A phenylalanine on one of the target's helices is the landmark of this site, with greasy side chains from several of the starting binder's helices gathered around it. The target is a CoA-binding protein from Ignavibacteriota, possibly just one domain of it, and the binder is a 93-residue minibinder. Nothing here is measured: every structure and every outcome is computed.

Target sequence: MKSGSIKSFIQLKNIAVVGVSRTGKGFGASVYNHLKDNGYTVFAVNRIGGFSNNIKLYTSLFKIDHPIEGIITIVPPAETEEVIHVANDLNIKNVWMQQGSSSKNAINFCKEKGINYVADECILMFAEPVKSIHKFHRWINKLTGKYPRMDSNS

Starting binder: MVEEVLKVVKEFVAALEELDKNGYTEEEFFRAVEKYMYKLARLRKKYGKLDFEAIKNEISNGKVMMIVMDFEAAVKSKRGREYLDMLLEKYDN

Folding the sequences together gives this model.
């Protein structure tokens, strides 16, 4: 179930990243740049808008004059809930709720509306992974006890 | 502090990308891991406590962000800290 939703999302081409800082730095900007560098058509959304060091910031999804197939939310859960309602109104059927961005209400809304969603996973680990960096991440999970804890009852 | 950590992480990313480009053995991979995690362990020791939020707020590259997040996870784990301490013991003399 979850792996199928992940695969469907990373195969999209037109993505909006909701929660890109006006500083042009931080996690949201890193996601935007990563996707852009790997062949996605990417739009950055920030409520204040503007232009931040090579990143145009749209004030809302409505302002993007381009088809959008999926959104990535990197905002607090309450804002994710608002943005997903907007996405549904715009007939956007794919939502990635970054770690810390989801809520029970947001997930239930996606289920009710038939929206393909991923919750609480890091998009950077799945969209065009660098093999050795992914191997390092898996090794860190084993070192810290995350990976064996889930799969090996450690 | 931030600049020093990011310099090491950028070098680690570059080393990992070079391994992907050329192909690598398990030994070559873990040699690179050990080299750069040792450098990061030394920086952690130098500063006593790293401000990971300040570091992450200066990153705009996804690969660099991924490595910093994994290093943060290691620092915040007992076994991760033991590994970093082992590297210091192994290489500081």
């Amino acid at each position: 179930m979850k792996s199928g939703s992940i695969k469907s999302f990373i195969q999209l081409k037109n993505i909006a990243v909701v929660g890109v800082s006006r500083t042009g730095k931080g996690f949201g900007a890193s996601v935007y740049n990563h996707l852009k560098d790997n062949g996605y058509t990417v739009f950055a959304v920030n409520r204040i808008g503007g232009f931040s060091n090579n990143i145009k910031l749209y004030t809302s999804l409505f302002k993007i004059d381009h088809p959008i197939e999926g959104i990535i939310t990197i905002v607090p859960p309450a804002e994710t809930e608002e943005v997903i309602h907007v996405a549904n109104d715009l007939n956007i059927k794919n939502v990635w709720m970054q770690q810390g961005s989801s809520s029970k209400n947001a997930i239930n809304f996606c289920k009710e509306k038939g929206i393909n969603y991923v919750a609480d996973e890091c998009i950077l680990m799945f969209a065009e992974p660098v093999k050795s960096i992914h191997k390092f991440h898996r090794w860190i999970n084993k070192l810290t006890g995350k990976y064996p804890r889930m799969d090996s009852n450690s | 502090m931030v600049e020093e950590v990011l310099k090491v992480v950028k070098e680690f990313v570059a080393a990992l990308e070079e391994l992907d480009k050329n192909g690598y053995t398990e030994e070559e991979f873990f040699r690179a891991v050990e080299k750069y995690m040792y450098k990061l362990a030394r920086l952690r020791k130098k500063y006593g406590k790293l401000d990971f939020e300040a570091i992450k707020n200066e990153i705009s590259n996804g690969k660099v962000m991924m490595i910093v997040m994994d290093f943060e996870a290691a620092v915040k784990s007992k076994r991760g800290r033991e590994y970093l301490d082992m590297l210091l013991e192994k290489y500081d003399n």

That landmark is target Phe136, contacted by binder Phe12, Phe29, Val33, Met37, Ile67 and Asp70. Elsewhere, the binder loop between helices 3 and 4 makes backbone hydrogen bonds to target Gly26, Ser30 and Asn33. A script chooses the edits, and each candidate is built on the incumbent, meaning the best design so far.

For Asn61 to Val with Ala74 to Gln, the model expects binding to fall sharply. In the incumbent, Asn61 only grazes target Ser30 from the loop, and Ala74 on helix 4 brushes target Ile140 and Thr144. The candidate cannot be placed reliably on the target, so there are no new contacts to read and neither edit can be singled out. Both are dropped.

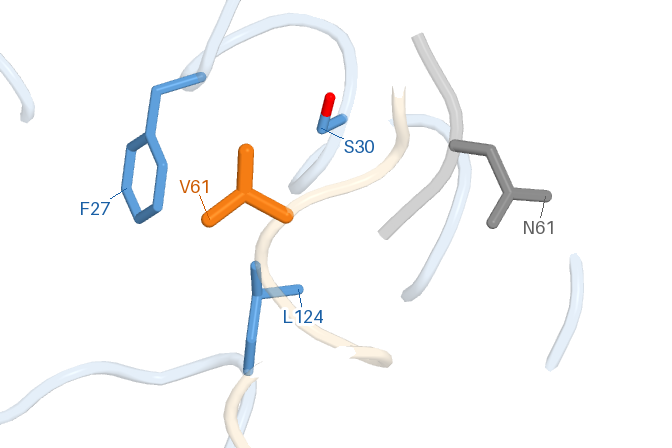
Asn61 to Val, laid onto the earlier pose, with the old side chain gray, the new one orange, and target Phe27, Ser30 and Leu124 blue. Here and below, any dashes link polar atoms that lie close in one sampled model; only those that persist from model to model count as bonds in the text.

Computationally, the binder carrying Val8 to Leu and Asn57 to Lys binds comparably to the incumbent. Position 8 on helix 1 has no lasting contact either way, and position 57 on helix 3 still just skims target Lys25 and Gly26. Binder Phe71 picks up target Phe136 without evident benefit, and the starting design stays.

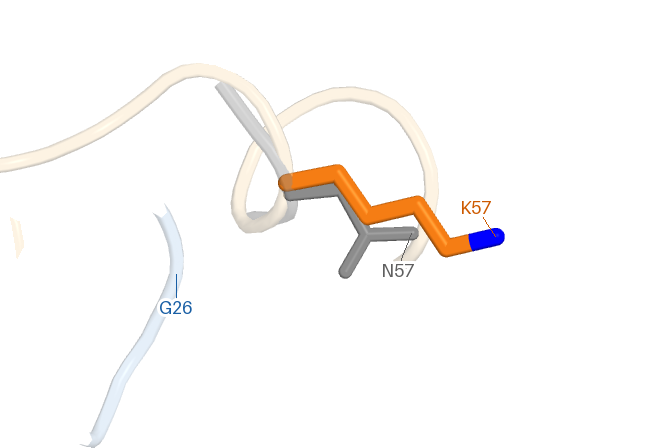
Asn57 to Lys beside target Gly26.

The candidate with Met37 to Leu and Ser60 to Asp is predicted to engage the target about as strongly as the incumbent does. Leu37 on helix 2 keeps target Phe136 and adds Trp139. Loop position 60 bonds to target Asn33 through its backbone, which Asp supplies just as Ser does. Neither edit is kept.

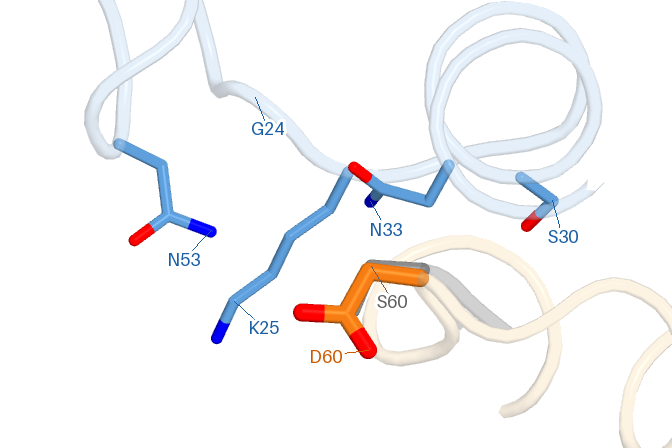
Ser60 to Asp near target Lys25, Ser30 and Asn33.

Phe30 to Val and Met65 to Thr are evaluated together, and the predicted effect is neutral. On helix 2, Val30 gives up the contact with target Trp139. On helix 4, Thr65 loses target Gly26 but holds Phe27 and Leu124 and hydrogen-bonds to Ser30, as the backbone of binder Asn61 now does too. Losses and gains may cancel, and the incumbent stands.

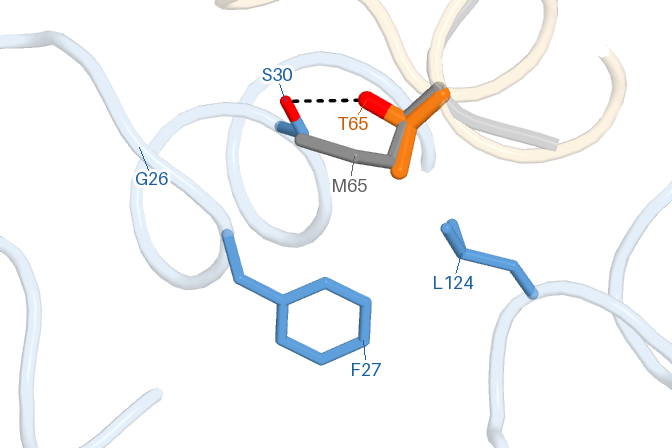
Met65 to Thr among target Gly26, Phe27, Ser30 and Leu124.

On this prediction, Ala73 to Glu would make binding stronger. The alanine on helix 4 hardly reaches target Ile140 and Thr144, whereas glutamate forms a salt bridge with target Lys146. A longer, acidic side chain meeting a positive charge is the likely reason. Binder Phe71 also gains target Phe136, but that has happened in neutral candidates too. Glu73 is carried forward.

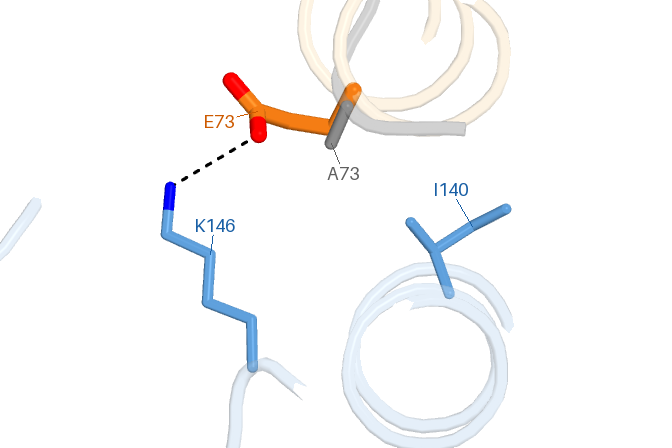
Ala73 to Glu with target Ile140 and Lys146.

So, Asn61 to Tyr versus the incumbent: the candidate is predicted to bind far more weakly, and is dropped. The light touch on target Ser30 gives way to a complex with no dependable pose. This time the edit stands alone, which suggests that Asn61 matters more than its contacts imply.

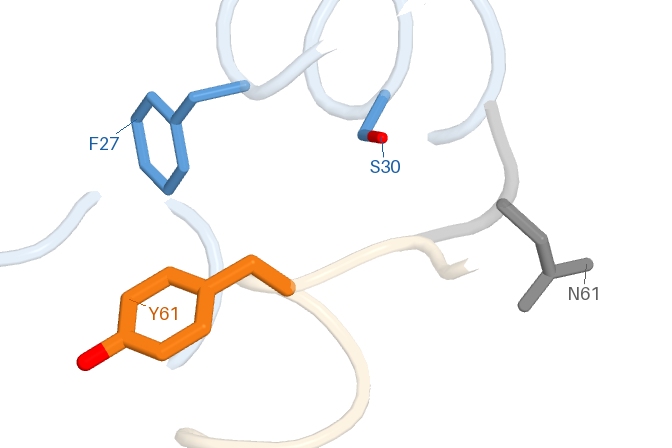
Asn61 to Tyr, laid onto the earlier pose, near target Phe27 and Ser30.

For Ile59 to Asp, the model expects binding to fall. This loop position loses its backbone hydrogen bonds to target Gly26 and Ser30. Its neighbours let go too: binder Glu58 loses a salt bridge to target Lys25, and binder Ser60 its bond to target Asn33. Swapping the side chain probably unsettles the loop that presents those groups, so Ile59 stays.

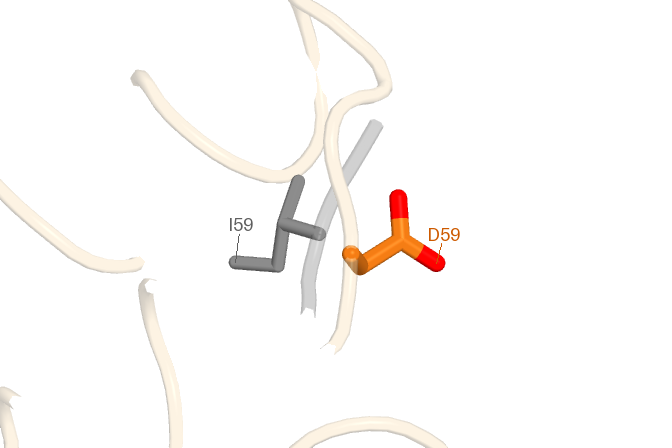
Ile59 to Asp, with the old binder laid onto the new pose and no target residue close enough to draw.

Computationally, the binder carrying Gly62 to Pro compares very unfavorably with the incumbent. At the start of helix 4, the glycine lies lightly against target Ser30, His34 and Leu124. Proline presses on His34, while binder Phe71 loses target Phe136. The ring adds bulk and restricts the backbone, which this close approach may not tolerate. Gly62 is retained.

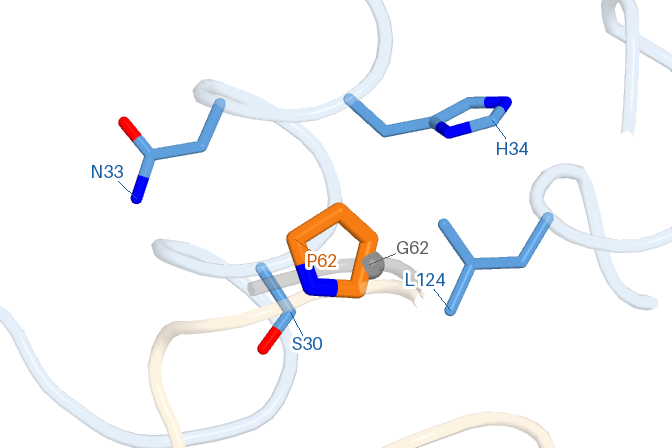
Gly62 to Pro facing target Ser30, Asn33, His34 and Leu124.

The candidate with Met65 to Ser and Met69 to Leu is predicted to engage the target less strongly than the incumbent does. Leu69 preserves the contact with target Phe27, but Ser65 only brushes Phe27 and Ser30, where methionine also covers Gly26 and Leu124. Lost packing at 65 is the plausible cause, since the tolerated threonine keeps more of it, though the two helix 4 edits are not separated. Both are discarded.

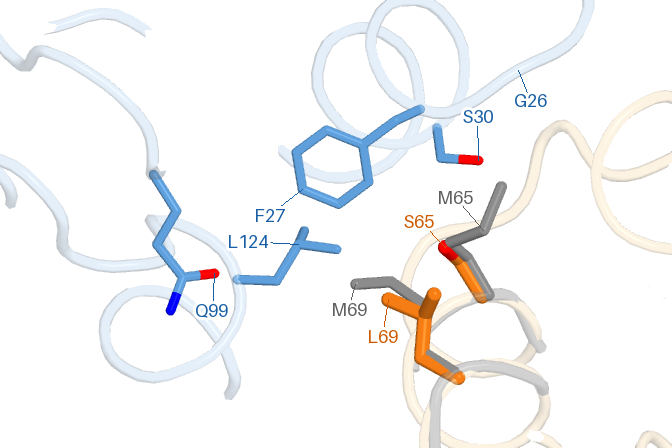
Met65 to Ser and Met69 to Leu, with target Gly26, Phe27, Ser30, Gln99 and Leu124.

Met66 to Leu is evaluated, and the computed call is favorable. This helix 4 position keeps target Leu124 and Met125 and releases Ile133. Around it, binder Asp20 gains target Val130 and a hydrogen bond to the Lys131 backbone, while binder Lys63 shifts from target Val130 to Glu128. A shorter hydrophobic side chain may let the surfaces settle together better. Leu66 joins the incumbent.

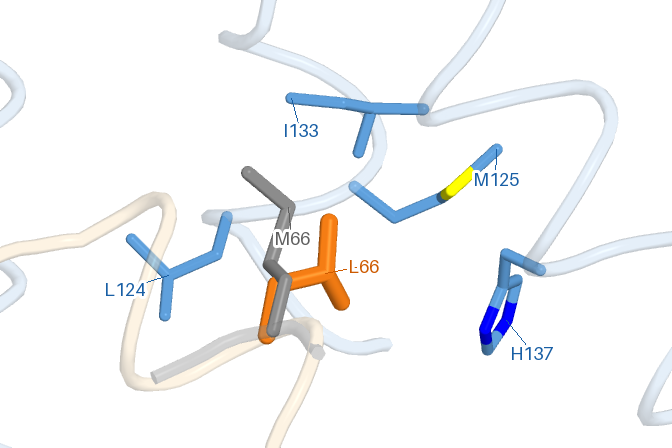
Met66 to Leu among target Leu124, Met125, Ile133 and His137.

On this prediction, Asn61 to Gly would make binding much weaker, so it is not kept. Both residues merely graze target Ser30, though binder Lys63 loses its salt bridge to target Glu128. Crowding cannot explain both glycine and tyrosine. My inference is that asparagine helps shape the turn into helix 4, a job it often does at helix starts.

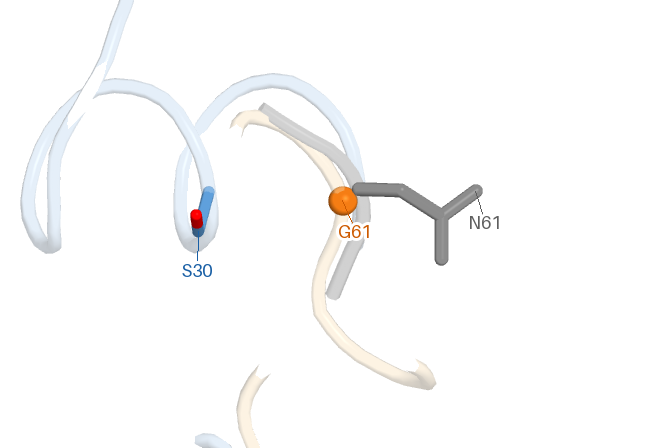
Asn61 to Gly beside target Ser30.

So, Val2 to Met with Asp70 to Phe versus the incumbent: the candidate is modelled to bind tighter. Position 2 on helix 1 makes no lasting contact. On helix 4, Phe70 gives up the hydrogen bond to target His137 and the contact with Ile140, but lies against Met125, Phe136 and His137. An aromatic ring plausibly suits this largely nonpolar patch better than a carboxylate, which is costly to bury. That edit is never tested alone, however, and both go forward.

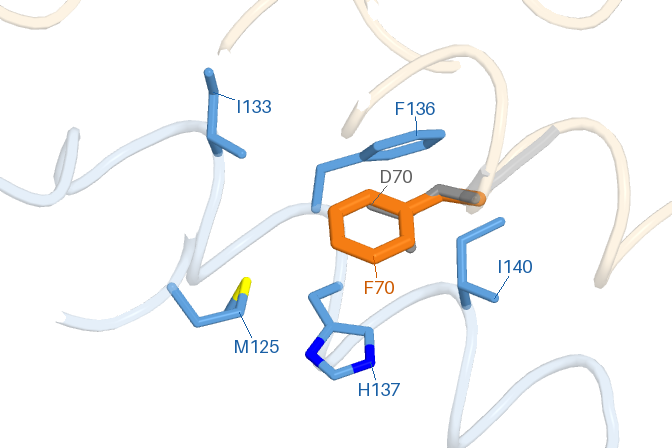
Asp70 to Phe among target Met125, Ile133, Phe136, His137 and Ile140.

For Lys21 to Glu, the model expects binding to hold. Neither side chain on helix 1 keeps in touch with the target, so the charge reversal probably has no partner to affect. The incumbent is unchanged.

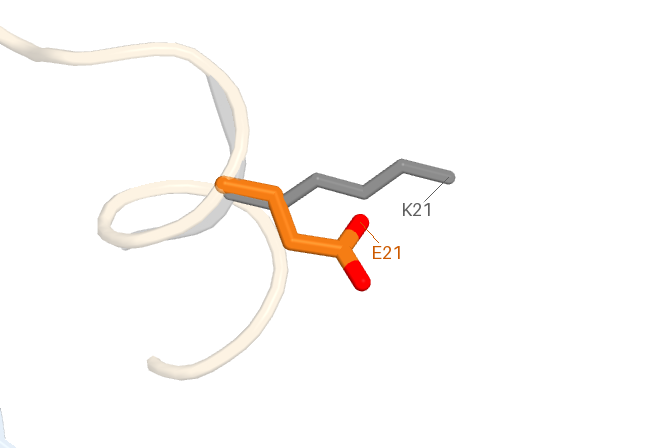
Lys21 to Glu, with no target residue near enough to show.

Computationally, the binder carrying Phe12 to Ile and Tyr83 to Val binds less well than the incumbent. Ile12 on helix 1 no longer reaches target Phe136, and Val83 on helix 5 keeps target Leu143 but loses Trp139. New contacts, including binder Leu16 on target Phe136, apparently do not compensate. Either missing ring could be responsible, and both edits are dropped.

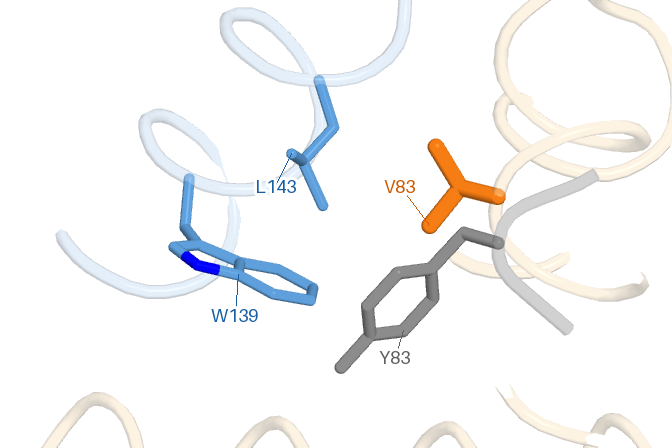
Tyr83 to Val with target Trp139 and Leu143.

The Tyr83 to Phe candidate is predicted to engage the target about as strongly as the incumbent does. Phenylalanine still covers target Trp139 and Leu143, suggesting that the ring does the packing and the hydroxyl is dispensable. With no gain, Tyr83 stays.

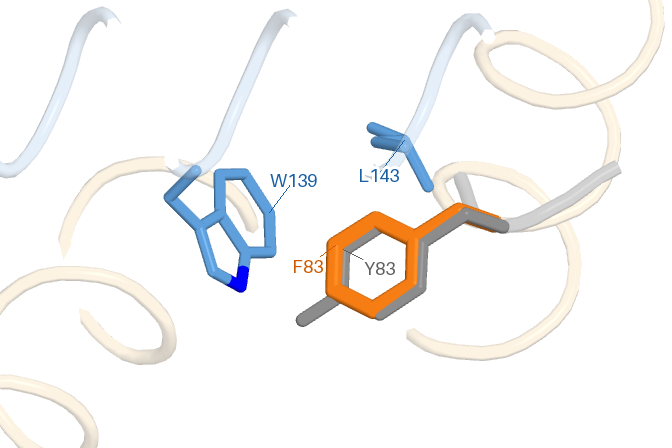
Tyr83 to Phe with target Trp139 and Leu143.

Ile59 to Tyr is evaluated, and the computed call is strongly unfavorable. The backbone bonds to target Gly26 and Ser30 survive, and binder Ser60 even gains target Ala29, so the contacts do not explain the result. Taken with the aspartate candidate, it hints that the loop depends on isoleucine's particular shape. The edit is discarded.

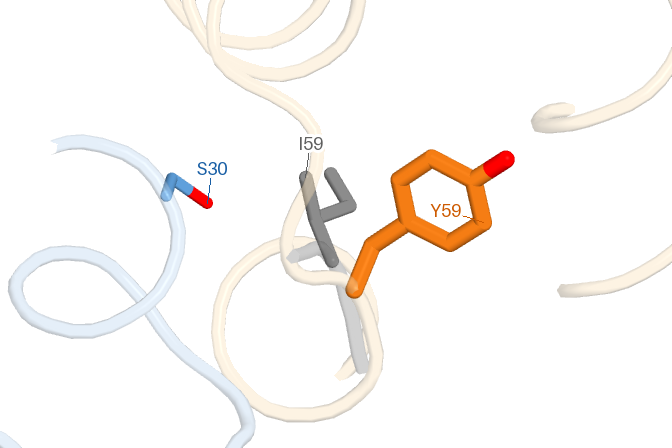
Ile59 to Tyr beside target Ser30.

On this prediction, Leu66 to Val would make binding stronger. In the incumbent, leucine touches target Leu124, Met125 and Ile133, while valine keeps only Met125. Meanwhile binder Asp20 trades some contact with target Ser132 for Val130 and the Lys131 backbone, and binder Tyr24 regains target Ser132. As with the step from methionine to leucine, less bulk may let the surrounding interface seat better. Val66 is kept.

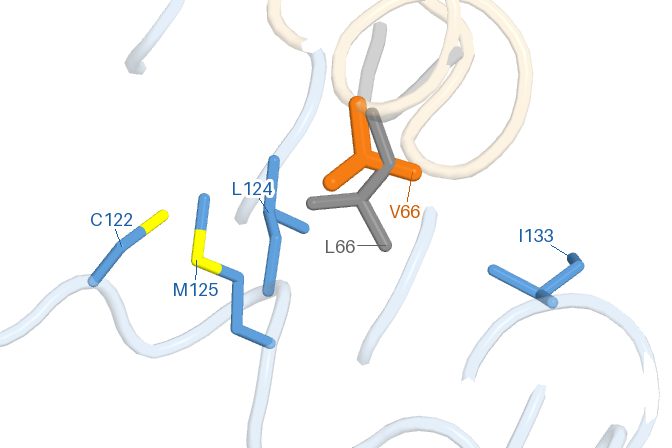
Leu66 to Val among target Cys122, Leu124, Met125 and Ile133.

So, Lys56 to His versus the incumbent: they are expected to bind about the same. Either residue on helix 3 only skims target Gly26. Binder Val66 slides from target Met125 to Leu124 and binder Phe71 loses target Phe136, at no apparent cost. The edit is not adopted.

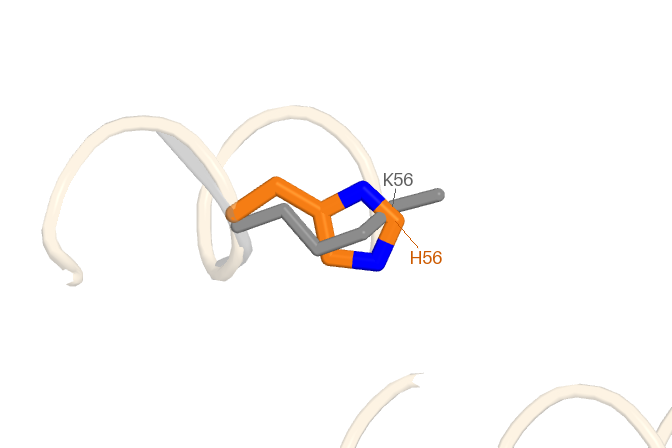
Lys56 to His, with no target residue in drawing range.

The best design overall carries Val2 to Met, Met66 to Val, Asp70 to Phe and Ala73 to Glu. It is predicted to bind far better than the start, and its interface is modelled with confidence.

Final binder: MMEEVLKVVKEFVAALEELDKNGYTEEEFFRAVEKYMYKLARLRKKYGKLDFEAIKNEISNGKVMVIVMFFEEAVKSKRGREYLDMLLEKYDN

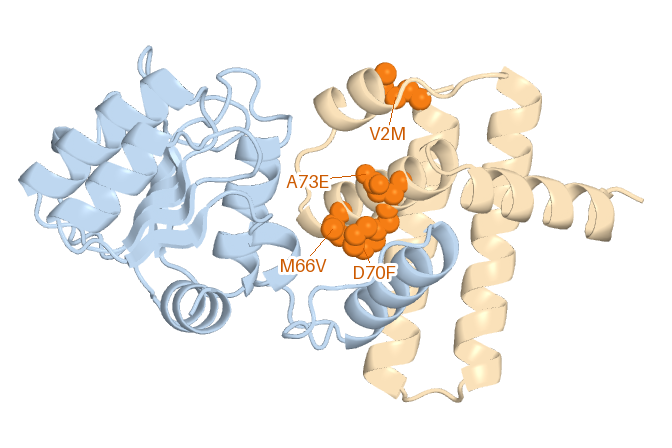
The whole final complex, with the target pale blue, the binder pale orange and the side chains that differ from the start as orange spheres.

For this target, the predictions favor a hydrophobic face over its Met125, Phe136, Trp139 and Leu143. On the binder, that means a compact nonpolar residue at 66, with Val ahead of Leu and Leu ahead of Met. It probably also means aromatic rings at 12, 70 and 83, although that evidence comes from paired edits, and Tyr and Phe serve equally at 83. At the rim, the predictions favor binder Glu73 opposite target Lys146, alongside salt bridges from binder Glu26, Glu58 and Lys63 to target Lys135, Lys25 and Glu128, respectively.

They also favor keeping binder Ile59, Asn61 and Gly62 where the loop enters helix 4, and enough side chain at 65, Met or perhaps Thr, to cover target Phe27 and Leu124. The things to avoid are stripping the rings from 12 and 83 together, adding bulk back at 66, and assuming that a loop residue is free to change because it hardly touches the target.